# Interface mutations in a minibinder designed against NsrR

The target is the HTH-type transcriptional regulator NsrR from Oceanobacillus iheyensis.

Target sequence: MNLKKYTDYALRVLIFTGLKSDQELANIKEIAEVYQISQEHLRKVVHELTKMELVVTIRGRNGGIKLAKPASEINIGLLIRQLENDFVLLECFDKGTNHCVISPGCTLKHVINKALVAFFKVLEEYTLEDLIKNEEELLALMGIEKV

Starting binder sequence: SNALPDFMLELLDKDPEAFLQFLKNFDWDGLSPQETRRALDFLYIMMGMDEDEDDEELSPLMREAKREAKRVVERLEKMERERRRREGKKHHHQ

Modelled complex:
């Protein structure tokens, strides 16, 4: 199973931004260097996150982005559902391109759908705060220096 | 919703010259406070105003668009400051 690169980048932006202290702002150039992602892709991701009201911009000379609400209020499962709104695991889930001759009564489709529901149900038990609570270890692995 | 930023993103992606003309000709003064904030967020992020040093990698068209976007951002920020000042006056006139 493979998430969109866009979803992966959005999660990375939120994790990086959430690891910043209250006195620090995340900078797109910084995020691009840490994760080796193009700034062009990150700008589009950040723009979408502002539309979703998950980050806010702070304009000016020392500007950047910060979380728009507490990390504890950012549900990971709901976020991924919103970003993956056209997620299809099997051809037979896509009504427009379904060529499976056994699709109407398919046990495989039922089993996979049940697994997909369980996948998102597990993710919905976690918030961004849960993902960043090991702050010291995460900062070290990402090469982010504490201030 | 986010109609103006969505329109600007589509225009920037598909026709950057039309995007530049839009920046020059749109009636920015008519935006609501929410529309102003949304437009500021879009321009600041998408036009790279958080990092001035990247301008050398831009095409001549995109450099001009960034310069025009900076003028628009300054105009919108002035509008926000004036709105905040008027709100402060309402509070003090109680």
């Amino acid at each position: 199973m493979n998430l969109k690169k866009y979803t992966d980048y959005a999660l990375r932006v939120l994790i990086f931004t959430g690891l910043k202290s209250d006195q620090e702002l995340a900078n797109i150039k910084e995020i691009a260097e840490v994760y080796q992602i193009s700034q062009e892709h990150l700008r589009k991701v950040v723009h979408e996150l502002t539309k979703m009201e998950l980050v806010v911009t702070i304009r000016g000379r020392n500007g950047g982005i910060k979380l728009a609400k507490p990390a504890s209020e950012i549900n990971i499962g709901l976020l991924i559902r919103q970003l993956e709104n056209d997620f299809v695991l099997l051809e037979c889930f896509d009504k427009g391109t379904n060529h499976c001759v056994i699709s109407p009564g398919c046990t495989l489709k039922h089993v996979i759908n049940k697994a997909l529901v369980a996948f998102f149900k597990v993710l919905e038990e976690y918030t961004l705060e849960d993902l960043i609570k090991n702050e010291e270890e995460l900062l070290a692995l990402m090469g982010i220096e504490k201030v | 919703s986010n109609a103006l930023p969505d329109f600007m993103l589509e225009l920037l992606d598909k026709d950057p010259e039309a995007f530049l003309q839009f920046l020059k000709n749109f009636d920015w003064d008519g935006l609501s406070p929410q529309e102003t904030r949304r437009a500021l967020d879009f321009l600041y992020i998408m036009m790279g105003m958080d990092e001035d040093e990247d301008d050398e990698e831009l095409s001549p068209l995109m450099r001009e668009a960034k310069r025009e976007a900076k003028r628009v951002v300054e105009r919108l920020e002035k509008m926000e400051r004036e709105r905040r000042r008027r709100e402060g006056k309402k509070h003090h006139h109680q």

All structures and outcomes described here are computed predictions, and none was measured experimentally.

## 1. N2W+E51D

The N2W+E51D variant comes out far ahead of the starting design in the prediction and becomes the baseline. In the binder's N-terminal loop, N2 rests only against target K51, whereas W2 covers target H47, T50 and K51. At binder loop position 51, the shorter aspartate trades packing on target K29 for glancing contacts. The broad indole ring is the likelier source of the gain, although this variant does not separate the mutations.

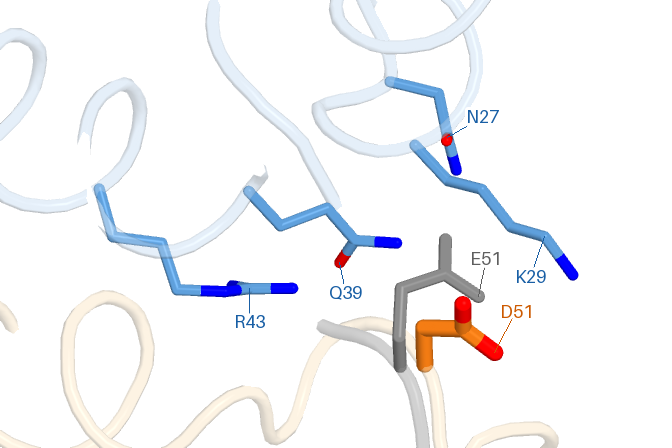
E51D near target N27, K29, Q39 and R43, with the old side chain in gray, the new one in orange and target residues in blue. Dashes in these pictures mark polar contacts in a single prediction; the text counts only contacts that most of the models share.

## 2. D54E

D54E is predicted to be neutral, so the baseline stands. Binder loop residue D54 hydrogen-bonds to target Q39, while the longer glutamate finds no stable partner. Nearby, target K29 loses its salt bridge to binder E53 and gains packing from binder D51, suggesting that this acidic loop can exchange contacts at little cost.

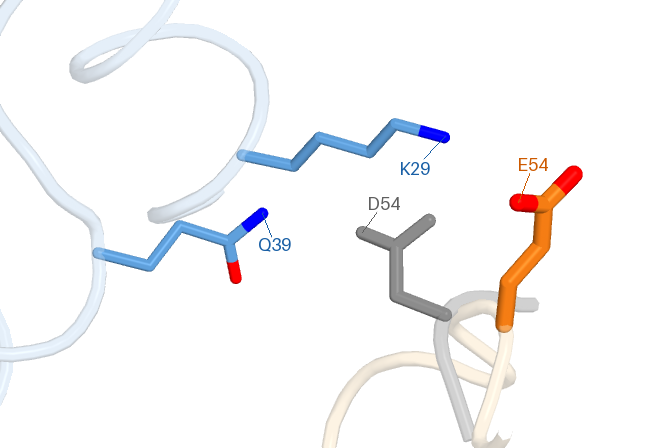
D54E beside target K29 and Q39.

## 3. D41T+G48D

D41T+G48D is predicted to be damaging and is not kept. In binder helix 3, D41 lies against target T57 and forms a salt bridge with target R59, but the uncharged threonine only grazes the surface. The new loop residue D48 pairs with target K29 and R43, while binder F42 and Y44 lose contacts. The added salt bridges apparently fail to offset a less well seated helix, though either mutation could be responsible.

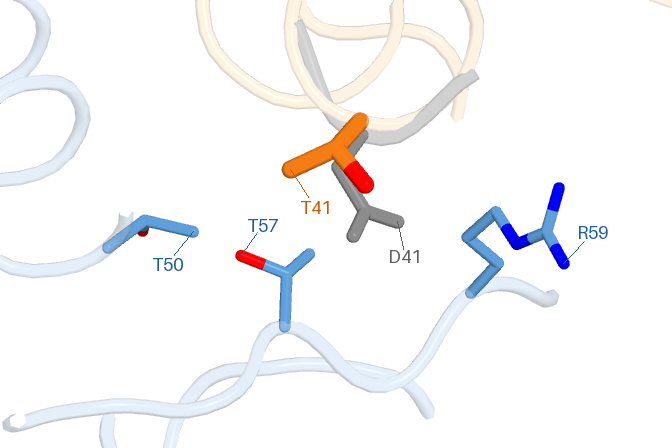
D41T with target T50, T57 and R59.

## 4. W2Q+M46D+D54W

With W2Q+M46D+D54W, the binder falls far behind in the prediction, and the baseline is retained. The mutations remove the indole over target H47, T50 and K51, the helix 3 methionine against target R43, K44 and H47, and a loop hydrogen bond to target Q39. The variant cannot be placed reliably on the target, so its new contacts and each mutation's share of the loss are unknown.

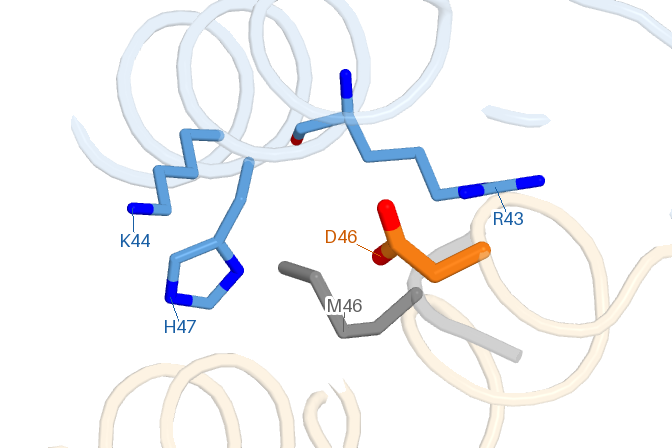
M46D shown with target R43, K44 and H47.

## 5. D50E

D50E is predicted to be advantageous and joins the baseline. Both acids at this binder loop position form a salt bridge with target R43, and binder D54 loses its hydrogen bond to target Q39. Glutamate's extra methylene may ease the reach to the arginine in this background, but the contacts alone do not explain the gain.

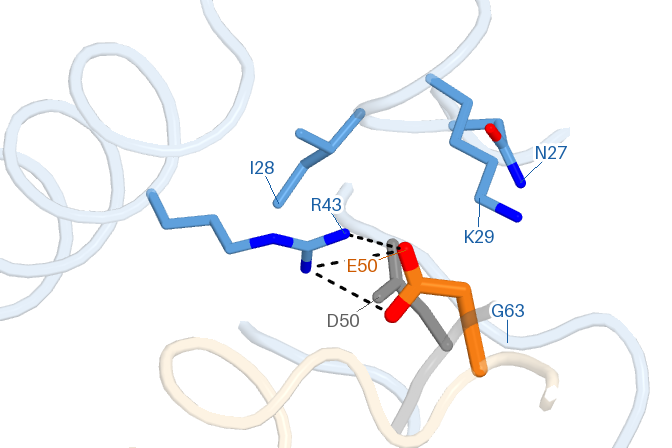
D50E among target N27, I28, K29, R43 and G63.

## 6. W2Q

On its own, W2Q is predicted to be severely damaging, and W2 stays. Tryptophan spans target H47, T50 and K51, whereas glutamine merely brushes the lysine. Polar contacts gained elsewhere, including a salt bridge from binder R38 to target E53, do not compensate. This single mutation isolates the importance of W2, probably because its rigid ring buries surface that a flexible amide cannot.

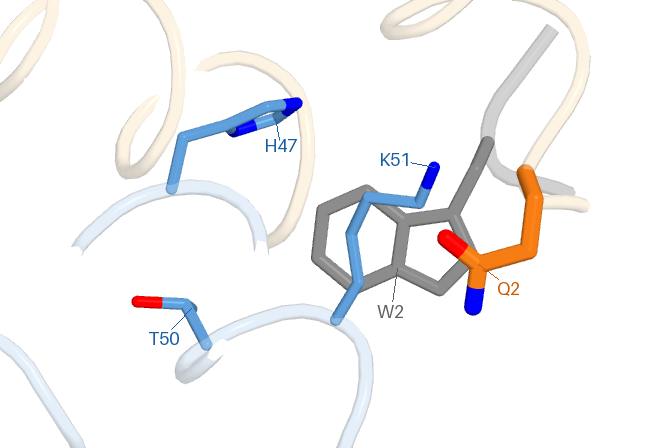
W2Q facing target H47, T50 and K51.

## 7. W2H

The W2H variant comes out behind in the prediction and is set aside. Histidine preserves the packing on target K51 but not that on target H47 and T50. The penalty is milder than with glutamine, consistent with a small aromatic ring replacing only part of the indole's coverage.

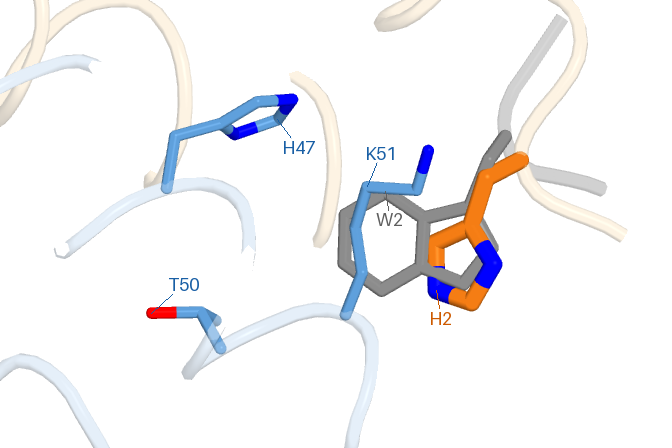
W2H alongside target H47, T50 and K51.

## 8. M46Q

M46Q is predicted to be tolerated, with no clear gain, and the baseline is unchanged. The helix 3 methionine lies along target R43, K44 and H47. Glutamine keeps only the arginine contact but adds a hydrogen bond to its backbone, while binder D6 and L9 engage target H47. These additions seem to balance the lost packing.

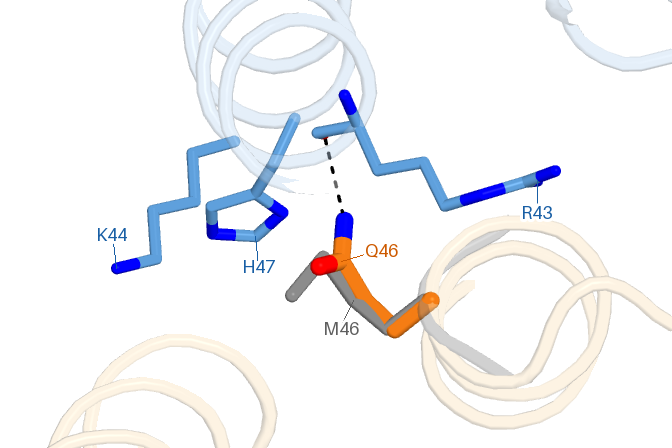
M46Q next to target R43, K44 and H47.

## 9. Y44F+E50D+E77D

The prediction puts Y44F+E50D+E77D slightly behind, so it is not adopted. Phenylalanine in binder helix 3 still rests on target T57 and R59 and adds target G63, but lacks the hydroxyl for tyrosine's hydrogen bond to the target G60 backbone. Binder D50 and D77, the latter in helix 4, retain the salt bridges to target R43 and R59, respectively. The small cost could reflect the missing hydrogen bond or the shorter acids.

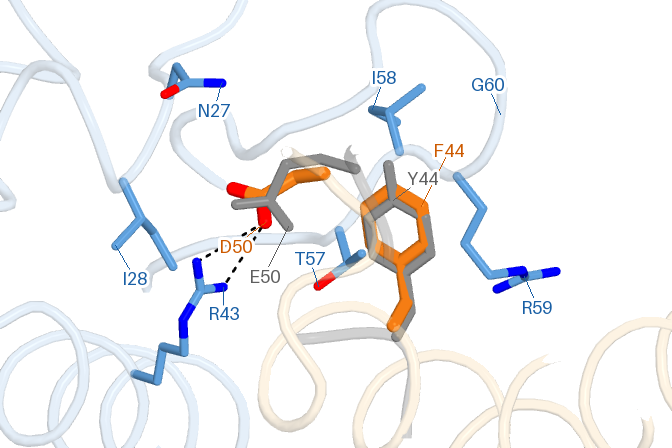
Y44F and E50D with target N27, I28, R43 and T57 through G60.

## 10. D6Y+D41T+M46G

D6Y+D41T+M46G is predicted to be highly damaging and is discarded. It removes the acids that link binder helix 1 to target K51 and helix 3 to target R59, along with the methionine's packing. Glycine also tends to destabilize helices. Any of these could contribute, but the modelled complex is too uncertain to assign new contacts.

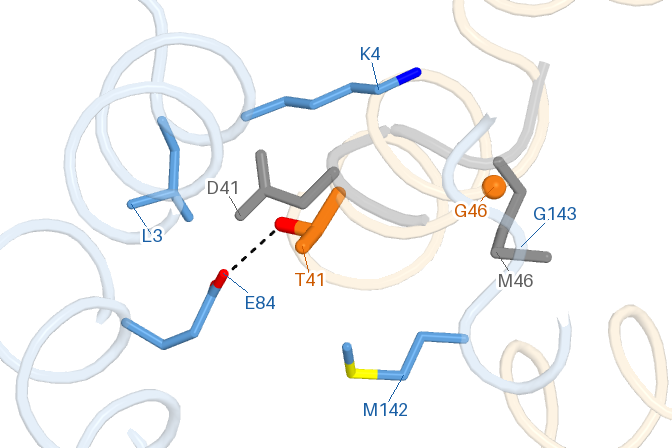
D41T and M46G with target L3, K4, E84, M142 and G143, the old binder superimposed on the new pose.

## 11. D54W+E80K

D54W+E80K lands far behind in the prediction, and neither mutation is retained. In the baseline, binder D54 pairs with target K29, and E80 in binder helix 4 pairs with target R59. No dependable binding arrangement emerges for the variant. Repulsion between the new lysine and the arginine is a plausible cause, although the bulky tryptophan in the loop cannot be excluded.

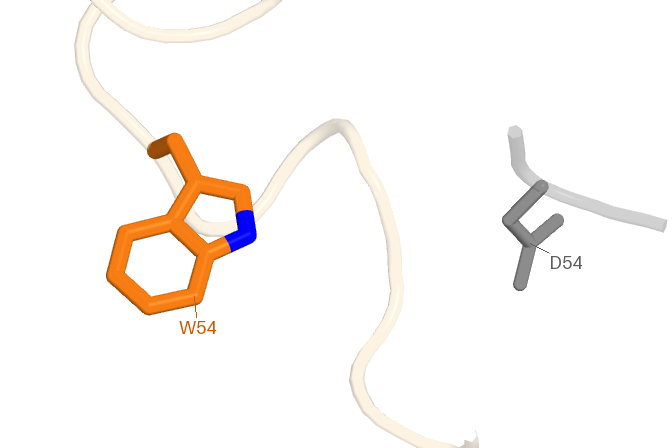
D54W with the old binder overlaid on the new pose and no target residue near enough to draw.

## 12. P5N+L9E+D54Y

P5N+L9E+D54Y comes out level in the prediction and is not carried forward. In binder helix 1, N5 sits more fully against target H47 than proline does, while E9 gives up leucine's contact with target K44. Binder Y54 exchanges the salt bridge to target K29 for packing on target Q39 and R43. Gains and losses may cancel, but an acid at binder position 54 appears dispensable.

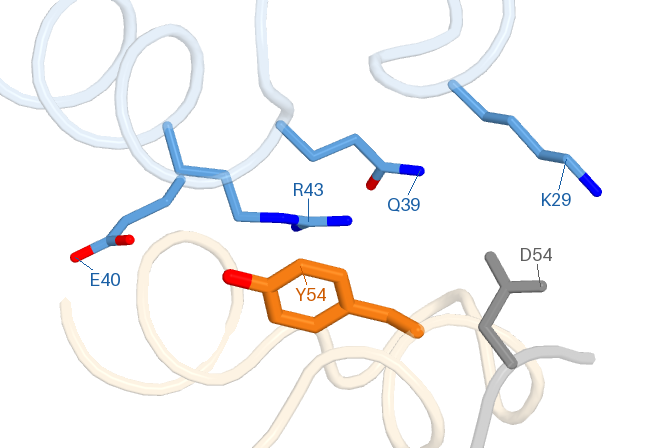
D54Y near target K29, Q39, E40 and R43.

## 13. L40A+M46Q+E50D

L40A+M46Q+E50D is predicted to be slightly advantageous and becomes the baseline. In binder helix 3, A40 preserves leucine's contact with target R59, and Q46 again hydrogen-bonds to the target R43 backbone. Binder D50 keeps the salt bridge to that arginine and adds backbone hydrogen bonds with target N27 and I28, while binder Y44 gains one to target G63. No single mutation can be credited. Since D50E alone is favored in variant 5, the preferred acid may depend on its surroundings.

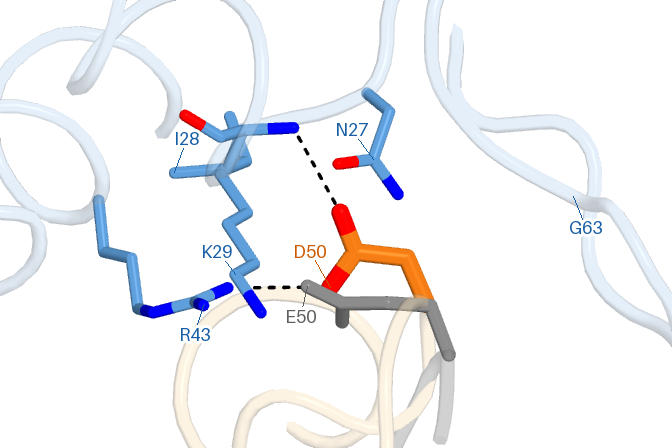
E50D among target N27, I28, K29, R43 and G63.

## 14. D55E

D55E makes no appreciable difference in the prediction, leaving the baseline in place. Neither acid at this binder loop position holds a lasting contact with the target, which probably explains the tolerance. Elsewhere, binder D50 loses its salt bridge to target R43 and binder D54 gains a hydrogen bond to target Q39.

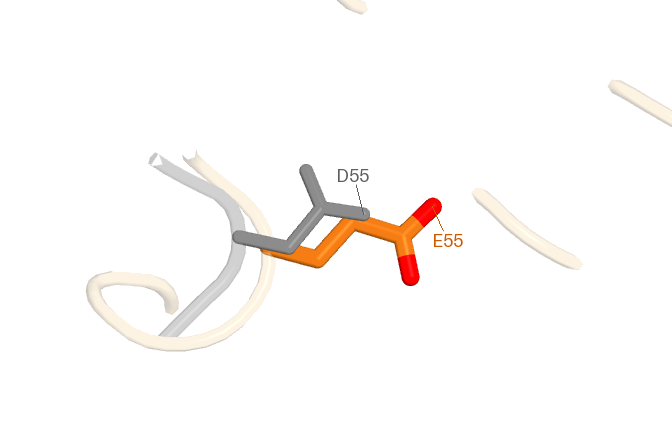
D55E, with no target residue close enough to be shown.

## 15. Y44E+E53Y+E80Y

Y44E+E53Y+E80Y is predicted to be strongly damaging and is rejected. Binder Y44 normally lies over target T57, R59 and G63, while binder E53 and E80 pair with target K29 and R59, respectively. The variant has no trustworthy modelled placement. Losing the ring and both acids plausibly weakens several anchors at once, but their individual roles remain unresolved.

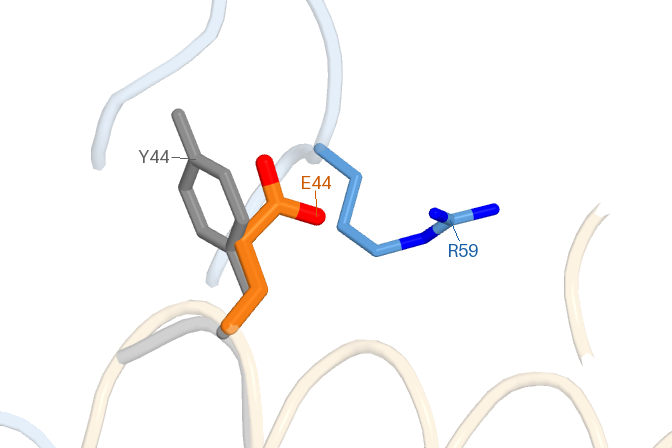
Y44E and target R59, with the old binder superimposed on the new pose.

## Final design and target preferences

The best design is variant 13, which carries N2W+L40A+M46Q+E51D relative to the start. It comes out far ahead of the starting binder in the prediction, with a confidently modelled interface.

Final binder sequence: SWALPDFMLELLDKDPEAFLQFLKNFDWDGLSPQETRRAADFLYIQMGMDDDEDDEELSPLMREAKREAKRVVERLEKMERERRRREGKKHHHQ

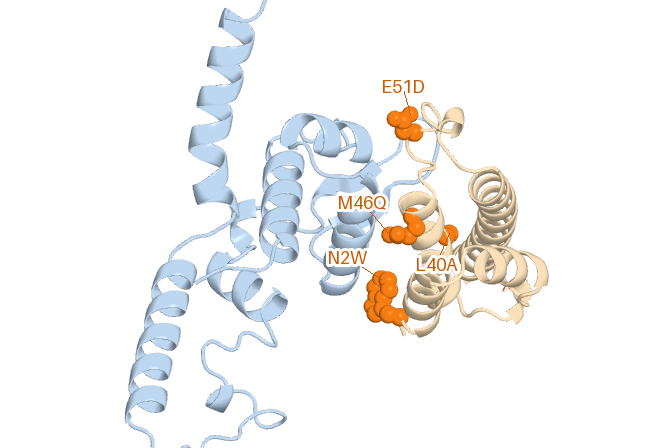
The final complex, with the target in pale blue, the binder in pale orange and side chains that differ from the start as orange spheres.

The predictions most clearly favor a large aromatic side chain at binder position 2, covering target H47, T50 and K51, with tryptophan ahead of both histidine and glutamine. In helix 3, the favored designs keep D41 and Y44 against target T57 and R59, although mutations there were assessed only in combination. Binder F42 and I45 provide hydrophobic packing but were never varied. Position 46 accepts methionine or glutamine.

The predictions also favor acids facing this basic surface: binder D6 at target K51, aspartate or glutamate at binder position 50 by target R43, an acidic binder loop beside target K29, and binder E77 and E80 around target R59. Binder positions 54 and 55 allow some substitution. The changes to avoid are shrinking W2 and removing several anchors together, particularly in combinations that put aspartate or glycine at binder position 46, strip the ring from position 44 or place a positive charge opposite target R59.